Nanobody substitutions against a bacterial four helix bundle protein

The target is a four helix bundle protein from bacteria.

Target sequence: MKFKFEKLIIWQKAMDFGEHIHQLVLKFPNYEMFGLSSQSRRAADSIALNLAEGSIDQSNPEQKRFVAYSIRSLAEVITCLHKSKRRNYITEDEFECIYEEAFNLMNMMVSFKRSIK

Starting nanobody, numbered sequentially along the chain rather than by an antibody scheme: EVQLVESGGGLVQPGRSLTLSCAASGFLARWYRVGWYRQAPGKQRELVAAIKNDDTNYADSVKGRFTISRDNAKNSIYLQMNSLRPEDTALYYCARIFRRSRRLKVSVWGQGTQVTVSS

Predicted structure:
């Protein structure tokens, strides 16, 4: 038995994305613990959390609102990834890999939001 | 210290099977496109098979005979090679692959493992 949101592909993808970000930031310097590492994790985790919250007992306008929050959180993660690359915490291939994942997730969330009447 | 270490190569007769293994260290292979290239004598390296998530890709010359897979618990990638032919003779390299400008590039190479198919 599963909650309805657990069956959403975008929620499943957001969960995987959050885990990928978590693994990536583990190698950041300790002085980023309350900086870029924390910012990246919080923003990435918010994506799935907002998708779940918007799916549970919400009107359609409210679900659209929560999906919009997830989209904004993904934009924040993209900014953190660029900062991580500029600070040499991640290599170019690591950046390109997770950036592709993020881009695909963004497209799926935008499409899902449009489908809500 | 990102590394890819291949094993399982050898000399086999045509029509036989062989399994290549690649152990990844310093990164989690599940998050990346990983695969196998090969280089026959006098030829350039060519992509044989790649896997990312559940998506696989194969060179036309090996489709139906070779299967790529990944074991996330062992952080390892495998190439099952069936119905081997003499033209499959090559040095096989494990690789971490990324897409840049719609082209595939290799960021990490293994040392290679030799596969020789001959009577």
């Amino acid at each position: 038995m599963k909650f309805k949101f657990e069956k959403l592909i975008i929620w499943q993808k957001a969960m995987d994305f959050g885990e990928h970000i978590h693994q990536l930031v583990l190698k950041f310097p300790n002085y980023e613990m309350f900086g870029l590492s924390s910012q990246s994790r919080r923003a990435a985790d918010s994506i799935a959390l907002n998708l779940a919250e918007g799916s549970i007992d919400q009107s359609n306008p409210e679900q659209k609102r929560f999906v919009a929050y997830s989209i904004r959180s993904l934009a924040e993660v993209i900014t953190c990834l660029h900062k991580s690359k500029r600070r040499n915490y991640i290599t170019e291939d690591e950046f390109e890999c997770i950036y592709e994942e993020a881009f695909n997730l963004m497209n799926m969330m935008v499409s899902f939001k449009r489908s809500i009447k | 210290e990102v590394q890819l270490v291949e094993s399982g190569g050898g000399l086999v007769q045509p029509g036989r099977s062989l399994t290549l293994s690649c152990a990844a260290s310093g990164f989690l292979a599940r998050w990346y496109r990983v695969g196998w290239y090969r280089q026959a004598p006098g030829k350039q390296r060519e992509l044989v098979a790649a896997i990312k998530n559940d998506d696989t890709n194969y060179a036309d010359s090996v489709k139906g005979r070779f299967t790529i897979s990944r074991d996330n618990a062992k952080n390892s990638i495998y190439l099952q090679m069936n119905s081997l032919r003499p033209e499959d003779t090559a040095l096989y390299y494990c690789a971490r692959i990324f897409r840049r400008s719609r082209r595939l590039k290799v960021s990490v190479w293994g040392q290679g493992t030799q596969v020789t198919v001959s009577s």

Every structure and every change in binding described here is computed, not measured.

Problem 1. Would the L104->Y mutant be expected to outcompete the starting design for the target?

Solution. Plausibly not; they look evenly matched. Position 104 lies in the binder's CDR3 loop, where neither leucine nor the larger tyrosine keeps a steady contact with the target, which probably explains the tie. The starting design is kept.

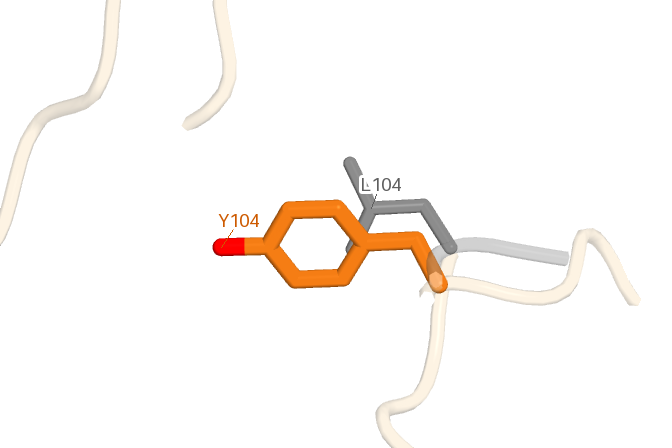
L104->Y, with the old side chain gray and the new one orange; target residues, blue in close-ups, are too distant to appear here. Here and below, any dashes link polar atoms that lie close in one sampled model; the discussion ignores those that don't recur across predictions.

Problem 2. Suppose K52->N and F98->L are both present. Is the nanobody predicted to become a poorer binder?

Solution. Yes, a poorer one. In the starting design, K52 in CDR2 forms a salt bridge with target E100, and F98 in CDR3 rests against target D93 and E96. The mutant cannot be placed reliably on the target. Losing the charge, the ring or both could be responsible, and neither substitution is kept.

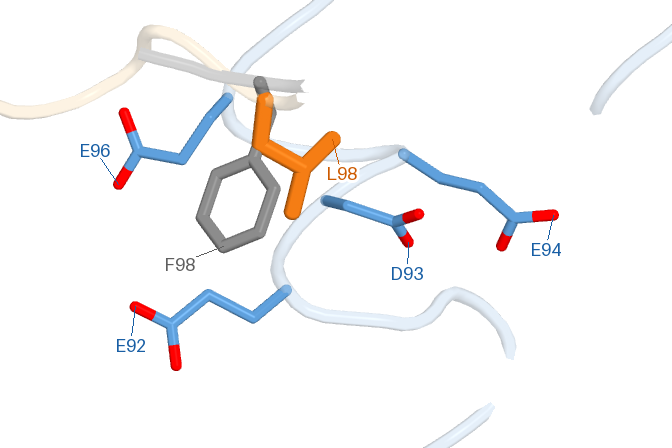
F98->L, overlaid on the earlier design's pose, with target E92, D93, E94 and E96.

Problem 3. Determine whether a mutant with W31->T and F98->N retains, exceeds or falls short of the starting design's predicted binding.

Solution. It falls short. W31 in CDR1 lies against target D16, E19 and H20, while the binder's F98 covers target D93 and E96. Small polar side chains probably cannot replace these broad rings, although the mutant's position is uncertain and the two effects cannot be separated.

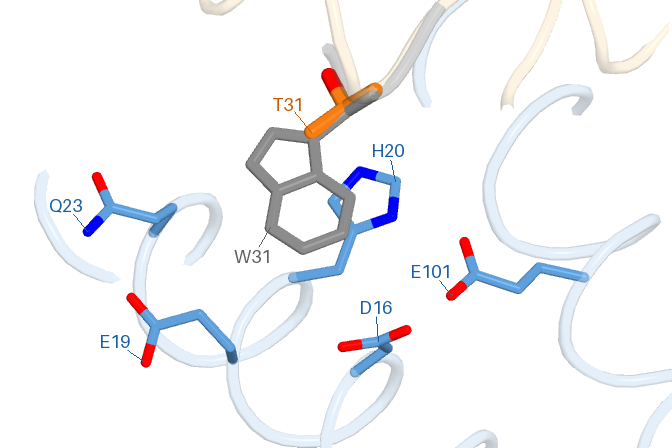
W31->T, overlaid on the earlier pose, with target D16, E19, H20, Q23 and E101.

Problem 4. Can a mutant with W31->E and R99->T out-bind the starting design in the predictions?

Solution. No, it falls short, and no dependable bound structure emerges. Glutamate would bring a negative charge to where tryptophan meets the target's acidic D16 and E19. R99 in CDR3 only grazes target E96 and E100, but its positive charge may still help. Either substitution could worsen the electrostatic match.

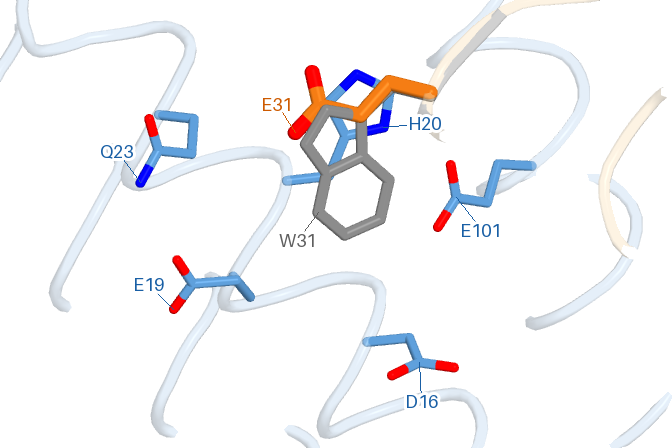
W31->E, overlaid on the earlier pose, with target D16, E19, H20, Q23 and E101.

Problem 5. Summarise the predicted binding consequence of R100->K.

Solution. Enhanced binding is predicted. Arginine at this CDR3 position forms a salt bridge with target E92. Lysine preserves the bridge and also packs against that glutamate, suggesting that its slimmer tip allows a closer fit. This mutant becomes the best design so far.

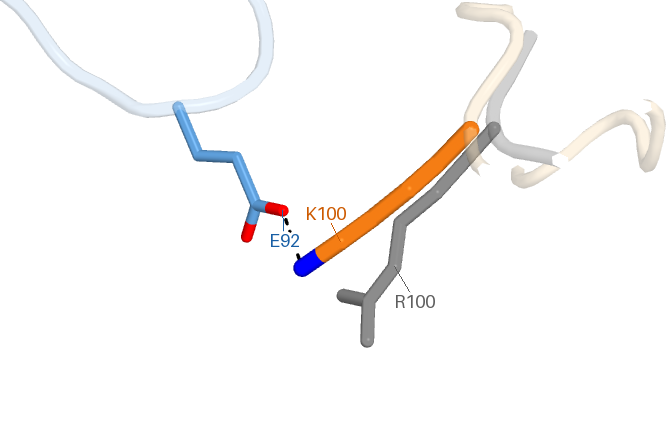
R100->K beside target E92.

Problem 6. Does F98->N make the binder stick better than the best design so far?

Solution. No, predicted binding is far worse. The phenylalanine now spans target E92, D93 and E96, whereas the asparagine mutant has no convincing placement. Because this substitution comes alone, it shows that position 98 matters, probably by supplying a broad surface to lie along the helix.

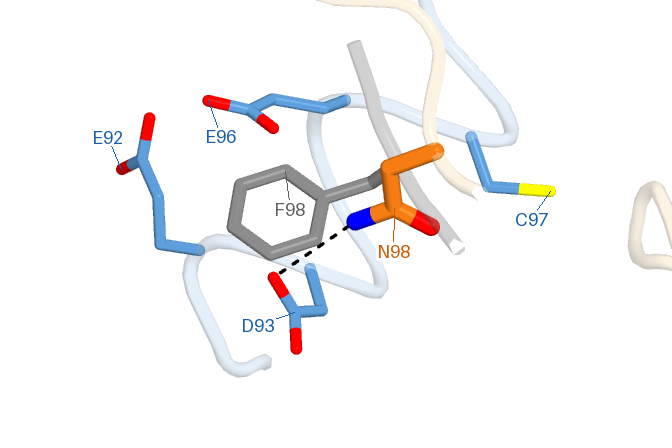
F98->N with target E92, D93, E96 and C97.

Problem 7. Would the F98->D mutant outcompete the best design so far?

Solution. No, it is predicted to lose by a wide margin, and how it would sit is unclear. Aspartate removes the ring that covers target E92, D93 and E96 and may also repel them. Since neutral asparagine fares badly too, the lost packing may be explanation enough.

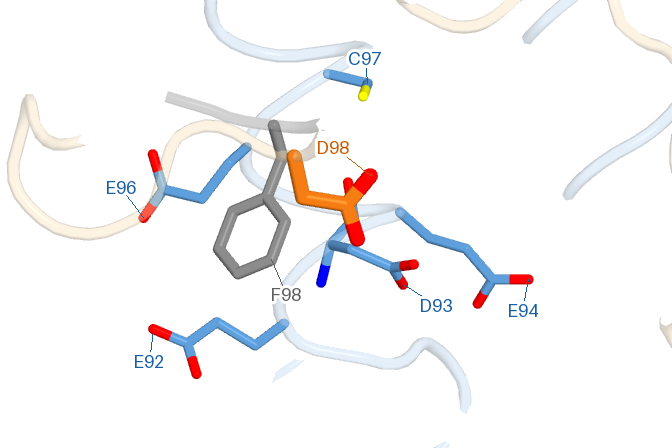
F98->D, overlaid on the earlier pose, with target E92, D93, E94, E96 and C97.

Problem 8. Suppose S107->K is present. Does the best design so far become a poorer binder?

Solution. Yes, it is modelled as poorer. S107 in CDR3 touches target D93 and hydrogen bonds to it. Lysine stays in contact and replaces the hydrogen bond with a salt bridge. That looks favorable, so the contacts do not explain the loss; perhaps a long side chain fits awkwardly here.

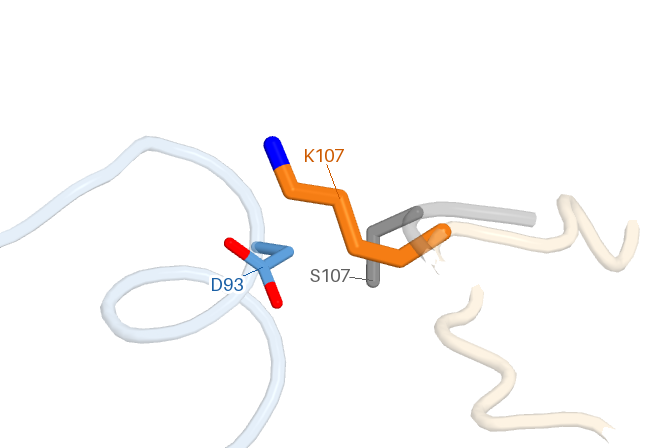
S107->K beside target D93.

Problem 9. Determine whether a mutant with F98->Y and S107->G retains, exceeds or falls short of the predicted binding of the best design so far.

Solution. It exceeds it. Tyrosine keeps an aromatic ring against target E92, D93 and E96, while glycine gives up serine's hydrogen bond and hardly reaches target D93. Elsewhere, binder R96 gains a salt bridge with target E94, and binder K100 gains packing against target E96. The loop may be settling more snugly, though neither substitution can take sole credit. Both are carried forward.

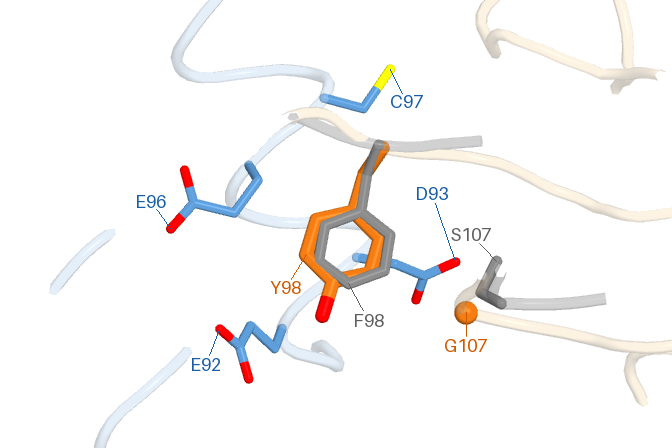
F98->Y and S107->G with target E92, D93, E96 and C97.

Problem 10. Can the Y32->L mutant out-bind the best design so far?

Solution. No, its computed binding falls far short. Y32 in CDR1 lies against target E94 and C97. Leucine keeps only the cysteine contact, and the salt bridge from binder R96 to target E94 disappears too. The tyrosine may therefore support a neighboring interaction as well as making its own.

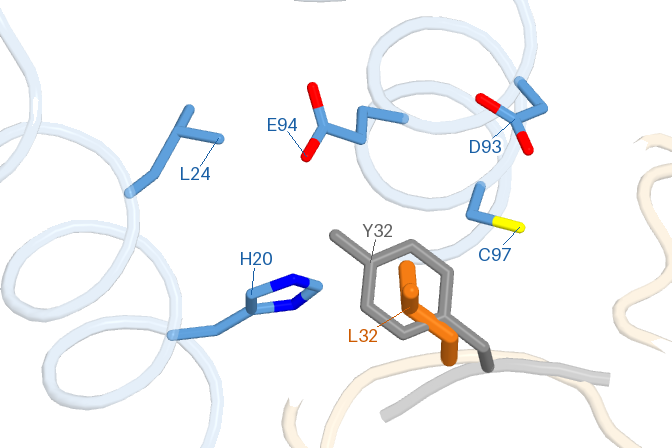
Y32->L with target H20, L24, D93, E94 and C97.

Problem 11. Summarise the binding consequence of K52->F for the best design so far.

Solution. Reduced binding is expected. In this design, K52 only brushes target C97 and E100. Phenylalanine packs against target E100, but binder R96 loses its bridge to target E94. The added packing seems not to make up for that loss and for removing a positive charge near an acidic surface.

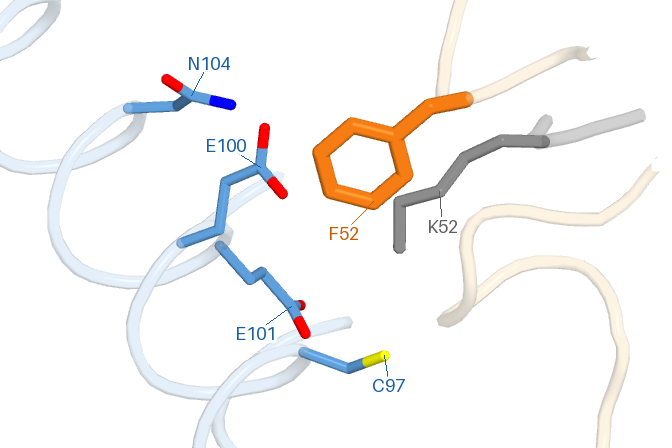
K52->F with target C97, E100, E101 and N104.

Problem 12. Does Y32->V help the best design so far hold on to the target?

Solution. No, it makes predicted binding much worse, and no trustworthy arrangement of the complex is found. Short, branched valine probably cannot span target E94 and C97 as tyrosine does. Together with the leucine result, this suggests that hydrophobicity alone is insufficient at position 32.

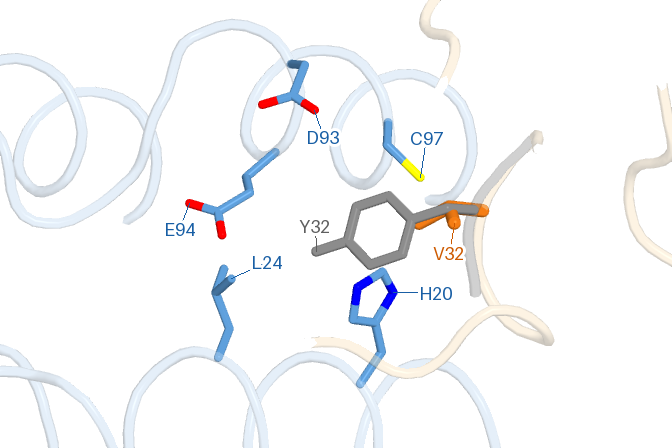
Y32->V, overlaid on the earlier pose, with target H20, L24, D93, E94 and C97.

Problem 13. Would the W31->F mutant be expected to outcompete the best design so far?

Solution. Yes, plausibly it would. Tryptophan here hydrogen bonds to target D16 and lies against target E19, H20 and Q23. Phenylalanine keeps only the E19 and H20 contacts, but the binder's Y32 now packs against target H20 and hydrogen bonds to it. The smaller ring may let its neighbor move in. This substitution is carried forward.

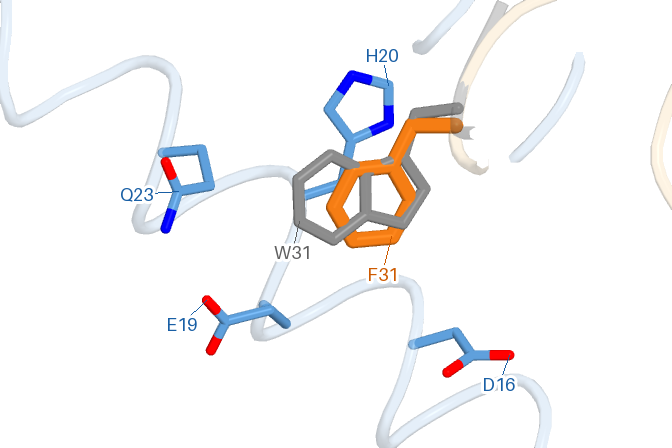
W31->F with target D16, E19, H20 and Q23.

Problem 14. Suppose L28->H and F31->H are both present. Does the best design so far become a poorer binder?

Solution. Yes, a far poorer one by prediction. L28 in CDR1 rests on target Q23, and F31 on target E19 and H20. Histidines make this nonpolar part of the loop more polar, which may weaken its packing. The mutant has no clear binding position, and neither substitution can be singled out.

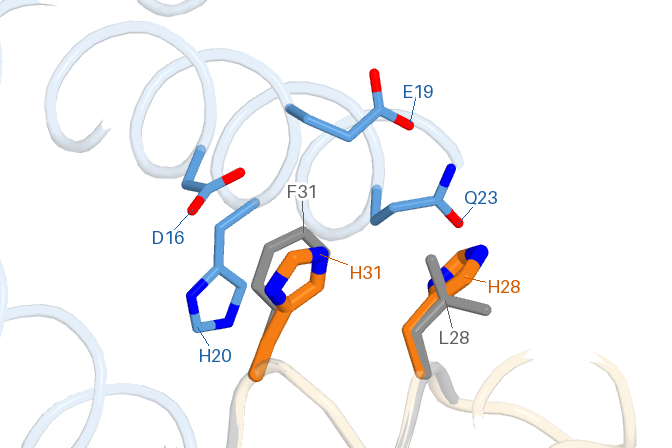
L28->H and F31->H, overlaid on the earlier pose, with target D16, E19, H20 and Q23.

Problem 15. Determine whether a mutant with F31->Y and R96->S retains, exceeds or falls short of the predicted binding of the best design so far.

Solution. It falls far short, and its placement is unreliable. Tyrosine adds a hydroxyl to the ring that meets target E19 and H20. Serine removes the CDR3 arginine that forms salt bridges with target D93 and E94. Losing the arginine is chemically more drastic, but the pair cannot show whether tyrosine is tolerated.

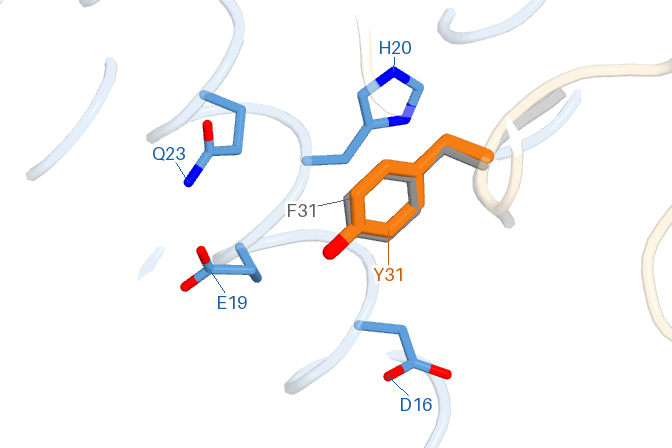
F31->Y with target D16, E19, H20 and Q23.

Problem 16. Can the R96->K mutant out-bind the best design so far?

Solution. No, its modelled binding is far weaker. Lysine retains the salt bridge with target D93 but loses both the bridge and the packing with target E94. The charge is unchanged, so arginine's longer reach and broad guanidinium group are probably what let it engage both acids.

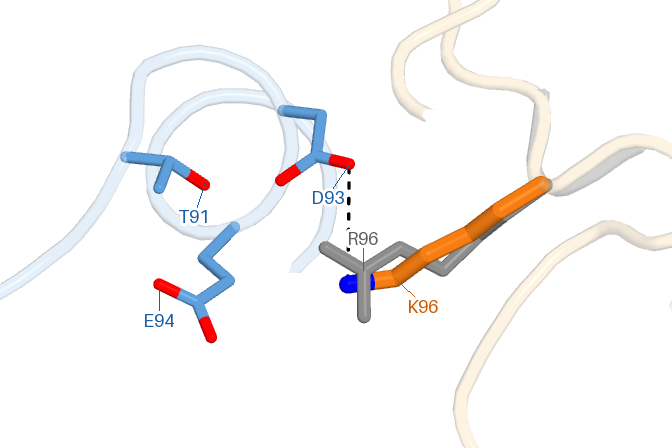
R96->K with target T91, D93 and E94.

Problem 17. Summarise the binding consequence of adding R30->L and G107->L to the best design so far.

Solution. Greatly reduced binding is predicted, with no well-defined complex. R30 in CDR1 forms a salt bridge with target D16, which leucine cannot make. G107 just skims target D93, and a leucine there might crowd it, in keeping with the earlier lysine result. Either substitution, or both, could be responsible.

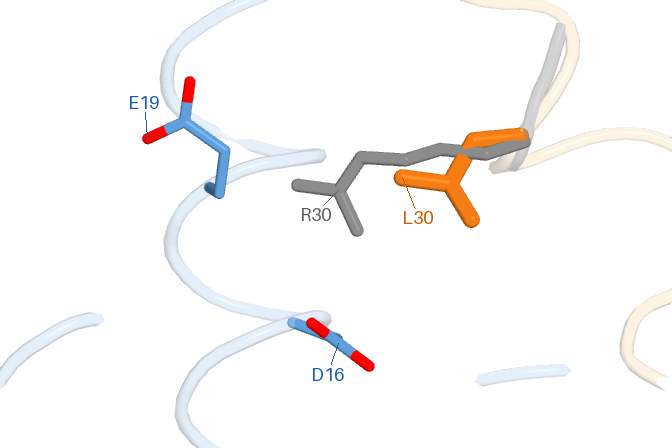
R30->L, overlaid on the earlier pose, with target D16 and E19.

Problem 18. Does F31->I make the best design so far stick better to the target?

Solution. No, computed binding is much worse. Isoleucine touches target H20 and Q23 instead of E19 and H20, and binder Y32 loses its hydrogen bond and packing with target H20. A branched side chain apparently cannot reproduce the fit of the flat ring.

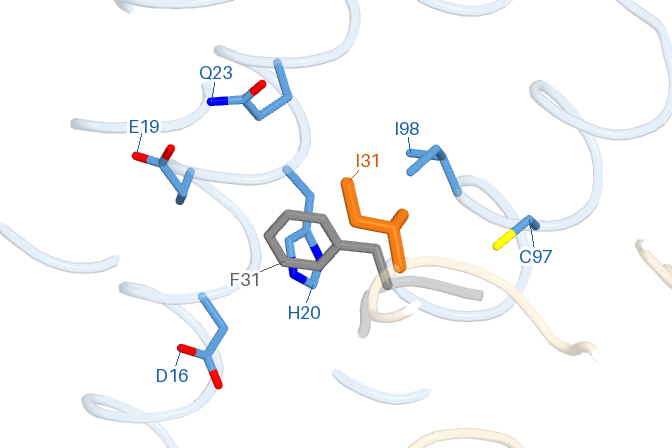
F31->I with target D16, E19, H20, Q23, C97 and I98.

Problem 19. Would the F31->P mutant outcompete the best design so far?

Solution. No, it is predicted to lose heavily. Proline meets target H20 and E101 but not E19. Binder F27 now lies against target H20 and Q23, while binder L28 leaves Q23 and binder Y32 loses its hold on H20. Proline's constrained backbone may reshape CDR1, and the new contacts seem a poor exchange.

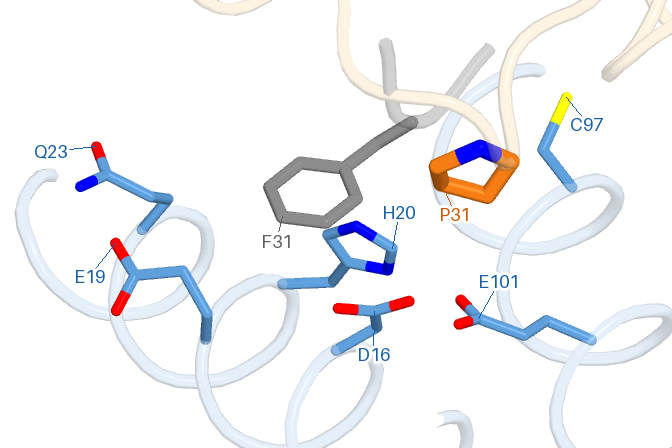
F31->P with target D16, E19, H20, Q23, C97 and E101.

The best design overall is the mutant from Problem 13, carrying W31->F, F98->Y, R100->K and S107->G. It is predicted to bind far better than the starting design, with moderate confidence in its modelled interface.

Final sequence: EVQLVESGGGLVQPGRSLTLSCAASGFLARFYRVGWYRQAPGKQRELVAAIKNDDTNYADSVKGRFTISRDNAKNSIYLQMNSLRPEDTALYYCARIYRKSRRLKVGVWGQGTQVTVSS

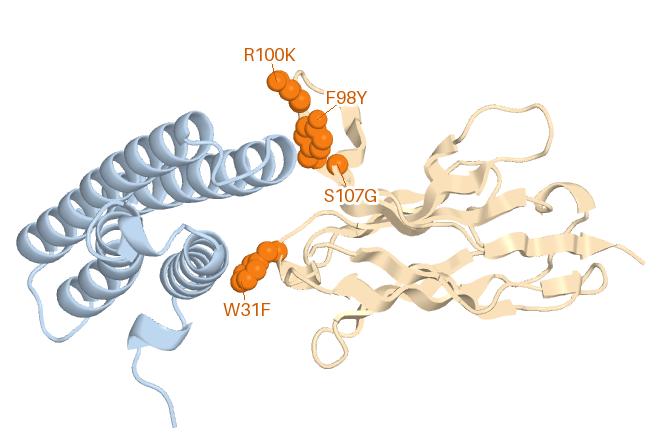
The final complex, with the target pale blue, the binder pale orange and side chains that differ from the start as orange spheres.

On this acidic, helical surface, the predictions favor aromatic rings combined with well-placed positive charges. In CDR1, they favor phenylalanine at 31, against target E19 and H20, and tyrosine at 32, against target H20, E94 and C97. Binder L28 on target Q23 and binder R30 paired with target D16 complete that patch, although neither is tested alone. In CDR3, they favor arginine at 96 to bridge target D93 and E94, an aromatic ring at 98 across target E92, D93 and E96, and lysine at 100 beside target E92 and E96. Position 107 appears best kept small, with glycine favored in combination with tyrosine at 98.

The predictions disfavor isoleucine or proline at 31, leucine or valine at 32, phenylalanine at 52, small polar or acidic residues at 98, and lysine at 107. They also argue against treating positive charges as interchangeable: arginine does far better than lysine at binder position 96, while lysine does better at 100.